Engineer: This site sets a chemical problem: a nanobody must satisfy the backbone of an exposed strand and fit the helices beside it, where nonpolar patches lie among charged side chains. The target is a bacterial RNase H type-1 domain-containing protein.

Target: MAGDPGREWLLMVDGAARGNPGEAGCGAVICNETGAVAEEVCHYLGRATNNVAEYEALLVGLEGVLRLGGRRLRIQSDSELLVRQLTGQYRVRDEKLKKLYGKAVSLLRRLDAYRIIHVPREQNRMADRLANRAIDSALKKRAPQRES

Starting nanobody, numbered sequentially: QVQLVESGGGLVQAGGSLRLSCAASGRTSGINTMGWFRQAQGKEREFVATIIRVYGSTYYTNSVKGRFTISRDDATNTVYLQMNSLKPEDTAIYYCAAAAPGVVNVKGLEEYYAYWGQGTQVTVSS

Structure prediction before any mutation:
């Protein structure tokens, strides 16, 4: 296929928050250049906004890609804000998001190549499930049973 | 569709300077990475310099580092290559290139550049 680099990894990221802010989690799915899932990552974030959760998902995903040796990367997100901020179409004004954005740029600069595309939520379901699983798992652990 | 038009090539003596320009037109929204490549007679096309709009970052091949400067004017969608201290080995056809929308950082990886100009000749006499 014309224009296909052929050695590109895939990172799917999604943040979830139950409220804005609310109980939040992030998920990332890392696929190597053959298309196989190399790693799935999810983290509970405590209380956070939707946009913070989206950036945290990107950060954990990027750390995983770099650790696994990925150098060329396609990033998928269903967050228009995240995609437009990382492509320079939107200015990052929020001070907390500026810090996360700076960390993301630092990691992205270590890659040989990357591109970021927005996808509909329906095409990002694996990352969404990981983010929600992190929240659900954390909430089950928060309230120990009284019968102990 | 993106069209790239180079200008500024020509004949110059060794030690001299030239400034190349590349005007981008068409659907330029979302173009983040533009760069310059060159092809000397009998050689493969090689990376020269790239600029990434969102970071303002620039990357250069080693042989031109310190002598060439890539810059961008976002208002006119024009990229420049200031070439100083030119050497005969800089003689080549210089091509402007742009990566597809959504591609943010490709440095010198030619396969990520989707749009190319026709090229402009730079000849450095000794």
């Amino acid at each position: 296929m014309a224009g296909d680099p052929g050695r590109e990894w895939l990172l799917m990221v999604d943040g979830a928050a139950r409220g804005n802010p609310g109980e939040a989690g992030c998920g990332a799915v890392i696929c190597n250049e053959t298309g196989a899932v190399a790693e799935e990552v999810c983290h509970y974030l405590g209380r956070a906004t939707n946009n913070v959760a989206e950036y945290e998902a990107l950060l954990v995903g990027l750390e995983g890609v770099l650790r696994l040796g990925g150098r060329r990367l396609r990033i998928q997100s269903d967050s228009e804000l995240l995609v437009r901020q990382l492509t320079g179409q939107y200015r990052v004004r929020d001070e907390k998001l500026k810090k996360l954005y700076g960390k993301a740029v630092s990691l992205l600069r270590r890659l040989d190549a990357y591109r970021i595309i927005h996808v509909p939520r329906e095409q990002n379901r694996m990352a969404d499930r990981l983010a929600n699983r992190a929240i659900d798992s954390a909430l089950k652990k928060r309230a120990p049973q009284r019968e102990s | 569709q993106v069209q790239l038009v180079e200008s500024g090539g020509g004949l110059v003596q060794a030690g001299g300077s030239l400034r190349l320009s590349c005007a981008a037109s068409g659907r330029t929204s979302g173009i983040n990475t533009m760069g310059w490549f060159r092809q000397a007679q009998g050689k493969e096309r090689e990376f020269v310099a790239t600029i990434i709009r969102v970071y303002g970052s620039t990357y250069y091949t080693n042989s031109v580092k310190g002598r060439f400067t890539i810059s961008r004017d976002d208002a006119t969608n024009t990229v420049y290559l200031q070439m100083n201290s030119l050497k005969p080995e800089d003689t080549a056809i210089y091509y402007c290139a742009a990566a597809a929308p959504g591609v943010v950082n490709v440095k010198g990886l030619e396969e990520y550049y989707a749009y190319w100009g026709q090229g402009t000749q730079v000849t450095v006499s000794s």

How do they meet?

Analyst: All structures and binding effects here are predictions, not experimental findings. The binder's CDR3 runs along the target's strand, making backbone hydrogen bonds with Y114 and I116. CDR2 lies against the target's helical T87, V105 and R109. Each step is compared with the incumbent, the best design so far.

Engineer: Should I expect L109N+Y112D to leave binding intact, or change it?

Analyst: Change it, for the worse, by prediction. In CDR3, L109 rests against the target's R72 and D112, while Y112 covers its P5 and A113. The asparagine only grazes R72. The new aspartate forms a salt bridge with R72, which apparently cannot repay the lost packing.

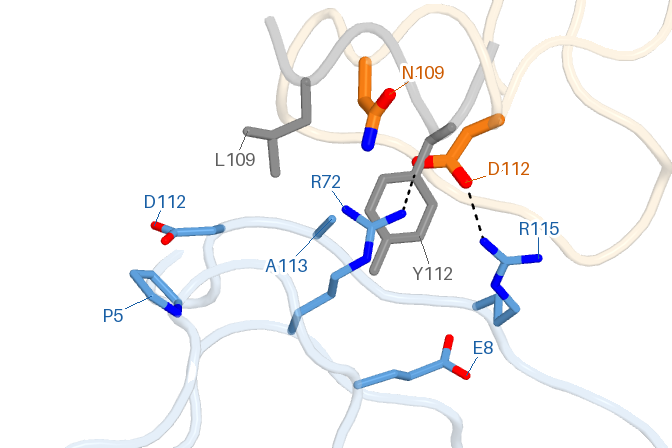
L109N+Y112D near the target's P5, R72, D112 and A113, with old side chains gray, new ones orange and target residues blue. Dashes in these pictures mark polar contacts in a single prediction; the discussion ignores those that don't recur across predictions.

Engineer: Does Y55S+Y59D, in CDR2, compromise recognition?

Analyst: No, predicted recognition is about the same. Y55 lies against the target's V105, R109 and Y114, hydrogen bonding to the last, whereas serine just brushes V105. Position 59 makes no lasting contact either way. Meanwhile, the binder's N105 releases the target's Y114 and its V106 engages R109 and D112, perhaps compensating. The starting design stays.

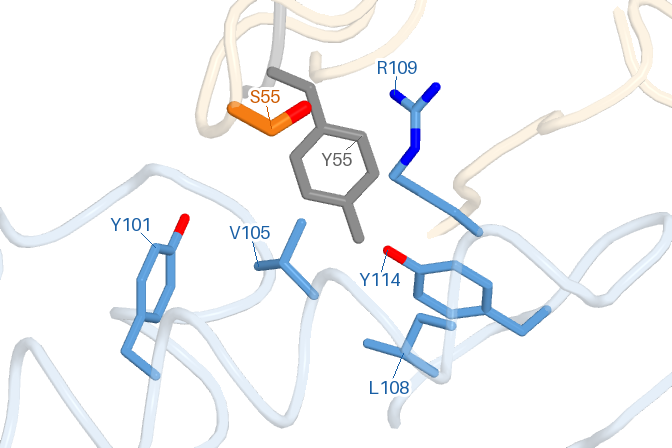
Y55S beside the target's V105, R109 and Y114.

Engineer: Is this binder improved by K107V+L109F?

Analyst: It appears not; predicted binding worsens. In CDR3, K107 hydrogen bonds to the backbone of the target's R109 and L111. Valine cannot, and pairs backbones with the target's D112 instead. Phenylalanine adds contact with the target's A113, but the binder's N105 leaves Y114. Neither substitution can be blamed alone.

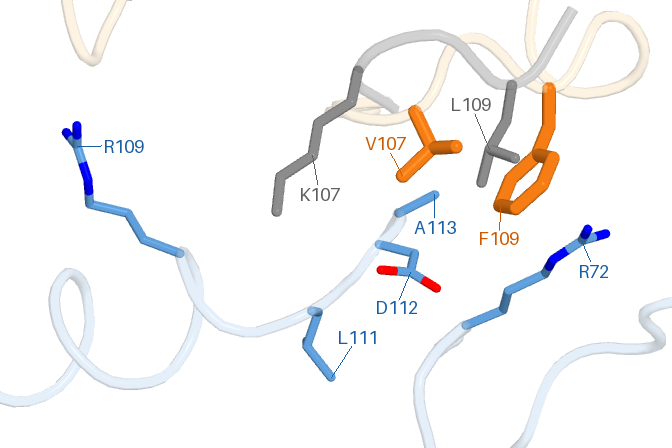
K107V+L109F with the target's R72, R109, L111, D112 and A113.

Engineer: Would Y55Q leave binding intact, or change it?

Analyst: Change it, greatly for the better, in the prediction. Glutamine keeps the contact with the target's V105 and the hydrogen bond to Y114, and its backbone now bonds to R109. The binder's V106 moves onto the target's R109 and D112 as N105 lets go of Y114. That rearrangement also accompanies serine without a gain, so keeping the helix contact and hydrogen bonding probably matters too. This becomes the incumbent.

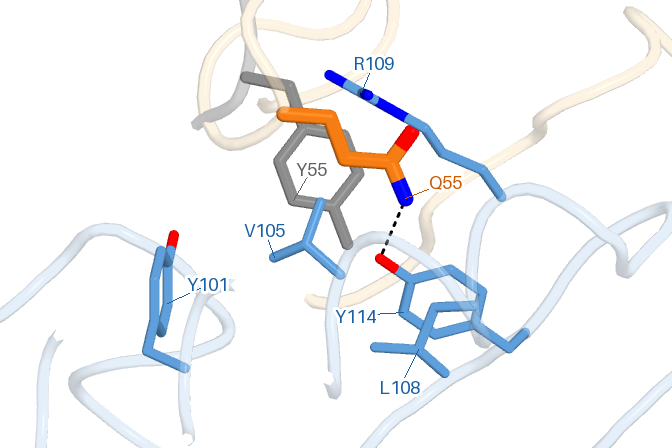
Y55Q among the target's V105, R109 and Y114.

Engineer: Does L109Q compromise recognition?

Analyst: Yes, severely, according to the prediction. Leucine leans on the target's R72, while glutamine lies against its D112 instead. The binder's N32 also loses its hydrogen bond to the backbone of the target's T87. Leucine may suit the nonpolar stem of that arginine better than an amide does.

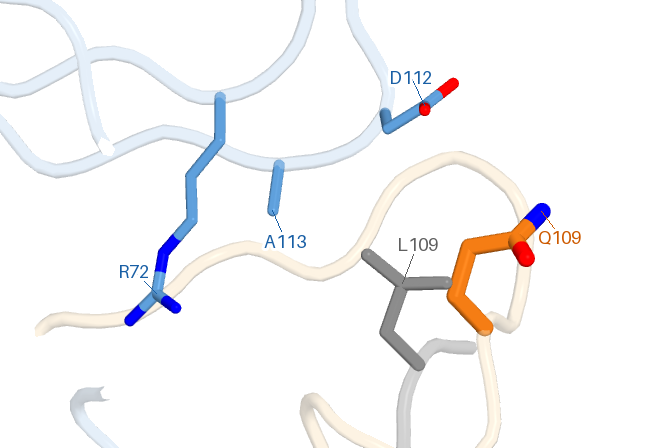
L109Q near the target's R72, D112 and A113.

Engineer: Is the binder improved by S57M?

Analyst: It appears not; computed binding falls sharply. This CDR2 serine only skims the target's R109. Methionine settles against it, but the binder's Q55 and V106 lose their contacts with that arginine, and CDR3 slips back toward its starting arrangement. The larger side chain seems to displace more useful partners.

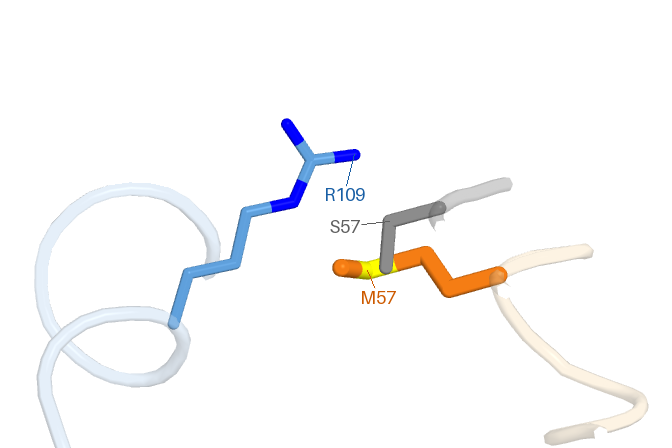
S57M beside the target's R109.

Engineer: What should I expect from Y112D alone?

Analyst: A large predicted change for the worse. In the incumbent, this tyrosine hydrogen bonds to the target's E8 and rests on R72 and A113. With aspartate, no reliable binding arrangement emerges, so its contacts cannot be read. Losing the ring and putting a negative charge near E8 are plausible causes.

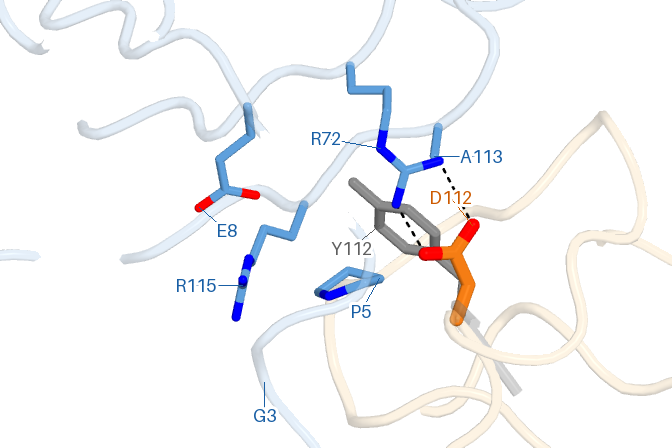
Y112D with the target's P5, E8, R72 and A113.

Engineer: Does R53N compromise recognition?

Analyst: No, recognition is predicted to be essentially unaffected. This CDR2 arginine makes only glancing contact with the target's T87 and G88, and asparagine makes nothing persistent. There seems little to lose, and the incumbent stands.

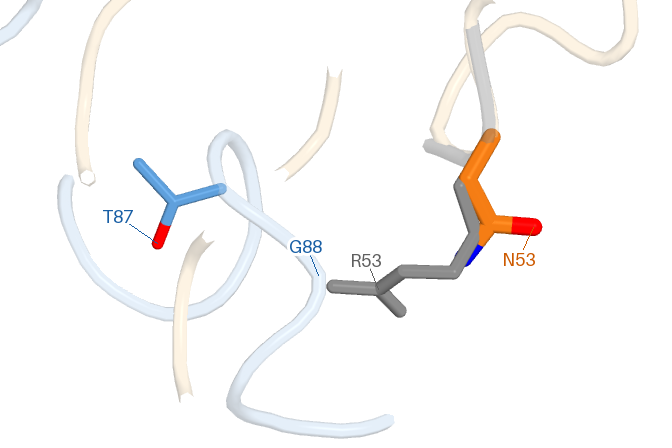
R53N near the target's T87 and G88.

Engineer: Is V106P an improvement?

Analyst: It appears not; modelled binding is much worse. The valine sits against the target's R109, D112 and Y114 and pairs with the backbone of D112. Proline hardly reaches D112 and A113, and the binder's K107 loses its own bond to D112. Proline has no backbone NH to donate, which probably disrupts the strand pairing.

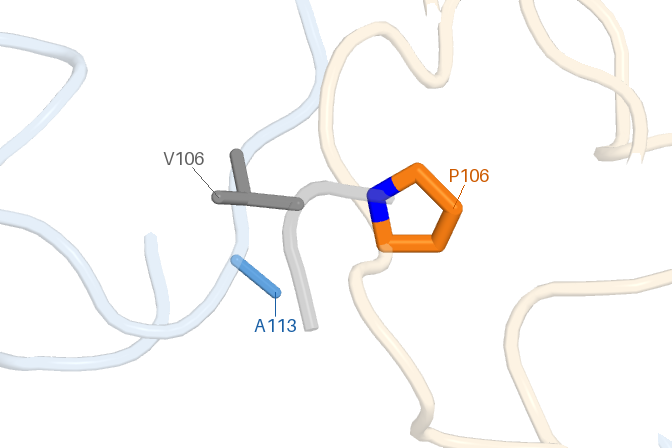
V106P near the target's A113, with the old binder laid onto the new pose.

Engineer: Should I expect V54I+V106F to leave binding intact?

Analyst: Expect a change for the better. In CDR2, isoleucine keeps valine's contacts with the target's T87 and G88 and extends to L86. Phenylalanine preserves the contacts at 106 and reaches the target's L108. The binder's S29 gains a hydrogen bond to Q89, although K107 loses its backbone bond to D112. Fuller nonpolar packing is a likely explanation, with the credit shared. Both substitutions enter the incumbent.

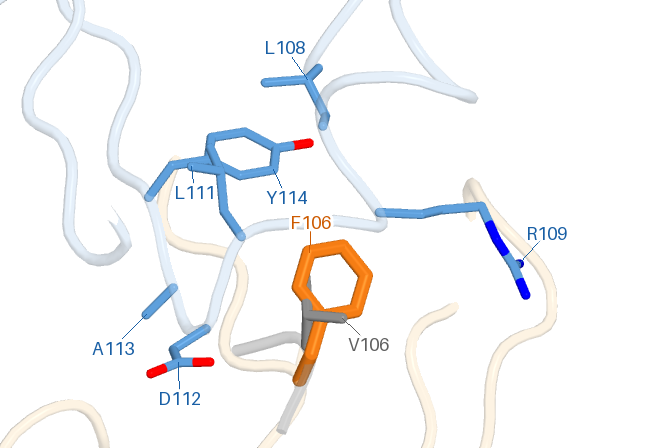
V106F against the target's L108, R109, D112 and Y114.

Engineer: Does G30D compromise recognition?

Analyst: Yes, the predicted loss is large. This CDR1 glycine sits at the fringe of the target's T87 and Q89. Aspartate presses against Q89, and the binder's S29 loses its bond there. Burying part of a charge may be costly, but the contacts do not explain so large a drop.

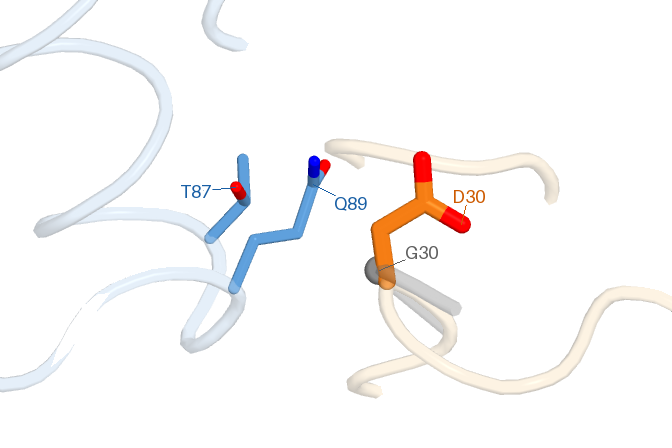
G30D beside the target's T87 and Q89.

Engineer: Is the binder improved by Q55T+S57R+G102K+E111I?

Analyst: It appears not; predicted binding worsens greatly. The binder shifts position, and none of the new residues holds a stable contact. Gone are Q55's hydrogen bonds, G102's backbone pairing with the target's I116, E111's salt bridge to its R72, and I54's packing. No single cause can be separated out.

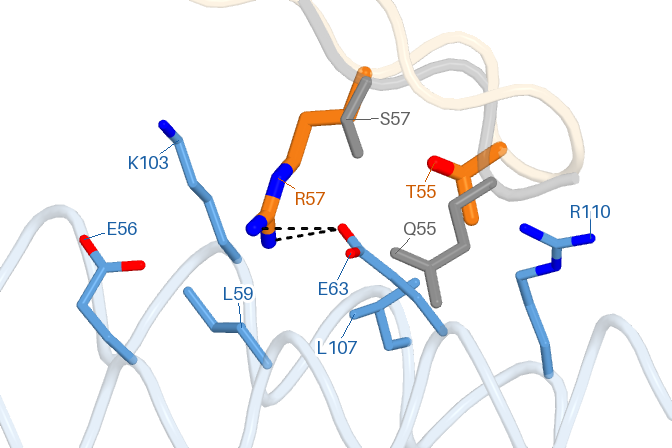
Q55T+S57R with the target's E56, L59, E63, K103, L107 and R110, the old binder laid onto the new pose.

Engineer: Will G30R+V104Y leave binding intact, or change it?

Analyst: Change it, much for the worse, by prediction. Arginine hydrogen bonds to the target's Q89. In CDR3, tyrosine keeps valine's pairing with the target's Y114 and adds a bond to the backbone of L86. However, the binder's S29, N32 and I54 lose their contacts with Q89, T87 and L86, respectively. The added bulk may crowd out these neighbors.

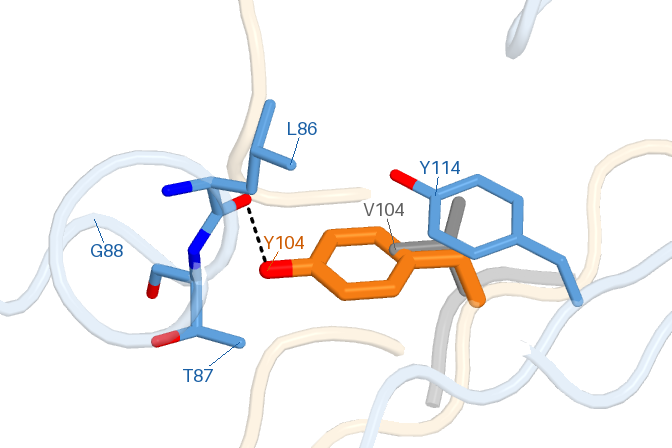
V104Y among the target's L86, T87, G88 and Y114.

Engineer: Does R53F compromise recognition?

Analyst: No, computed recognition is about unchanged. Like asparagine, phenylalanine gives up arginine's faint touch on the target's T87 and G88. The binder's Q55 also loses its bond to the target's Y114, at no evident cost. Arginine stays.

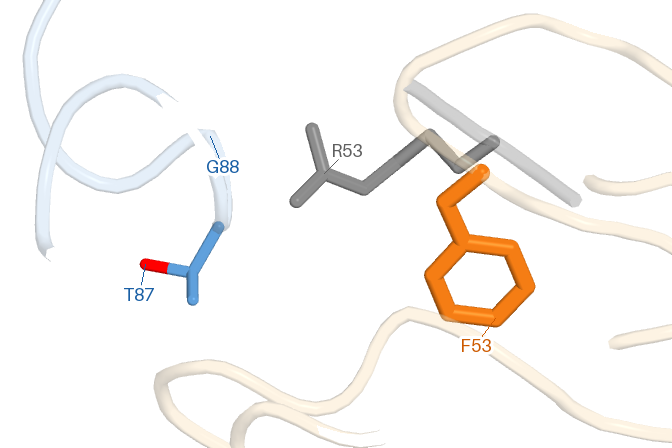
R53F near the target's T87 and G88.

Engineer: Is the binder improved by G30S+Q55Y+G102D+Y113F?

Analyst: It appears so; predicted binding improves. Serine nestles against the target's Q89. The restored tyrosine keeps glutamine's interactions and also lies along R109. Aspartate retains the backbone bond to the target's I116 and adds contact with I117, while the binder's position 113 stays off the interface. K107 regains its pairing with the target's D112. The binder's S29 loses its bond to Q89 here too, so that bond seems dispensable. No substitution earns the credit alone, and all are carried forward.

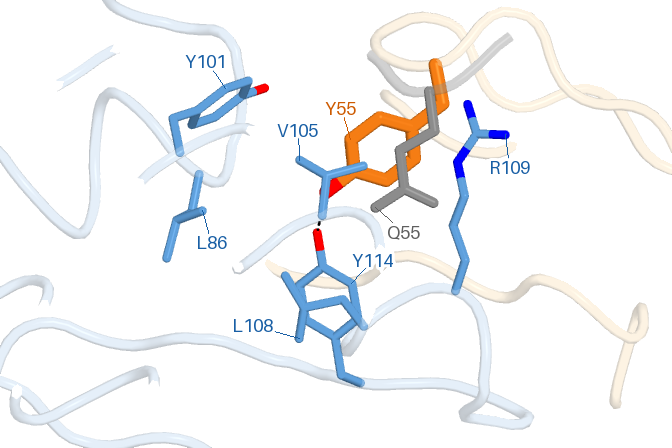
Q55Y beside the target's V105, R109 and Y114.

Engineer: Which design is best overall?

Analyst: That one, which amounts to G30S+V54I+G102D+V106F+Y113F, with position 55 back at tyrosine. Its modelled interface is confident, and it is predicted to bind far better than the start.

Final nanobody: QVQLVESGGGLVQAGGSLRLSCAASGRTSSINTMGWFRQAQGKEREFVATIIRIYGSTYYTNSVKGRFTISRDDATNTVYLQMNSLKPEDTAIYYCAAAAPDVVNFKGLEEYFAYWGQGTQVTVSS

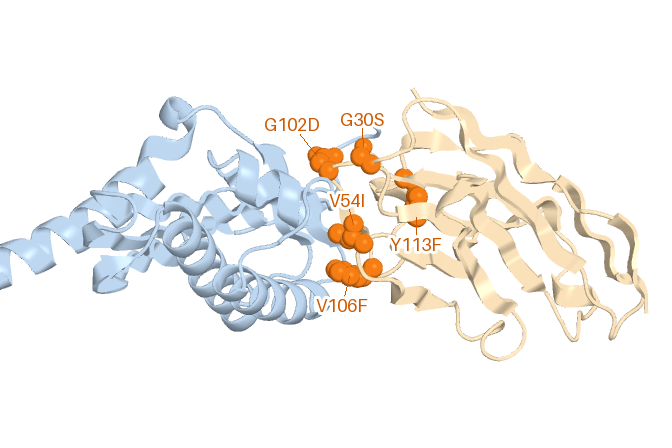
The final complex, target pale blue and binder pale orange, with side chains that differ from the start as orange spheres.

Engineer: What does this target want from a binder?

Analyst: The predictions favor a CDR3 whose backbone, at 102, 104, 106 and 107, pairs with the target's I116, Y114 and D112. They favor nonpolar side chains alongside: valine at binder position 104, phenylalanine at 106 reaching the target's L108, and isoleucine at 54 over its T87 and G88. Binder position 55 suits glutamine or tyrosine, depending on its neighbors, touching the target's V105 while bonding to R109 and Y114. Around the target's R72, P5 and E8, they favor keeping the binder's L109, E111 and Y112. Binder position 53 is tolerant, while 30 and 57 do best small and uncharged.

They disfavor proline at 106, polar replacements for the binder's L109, aspartate at 112, and bulk that gains a contact by displacing its neighbors.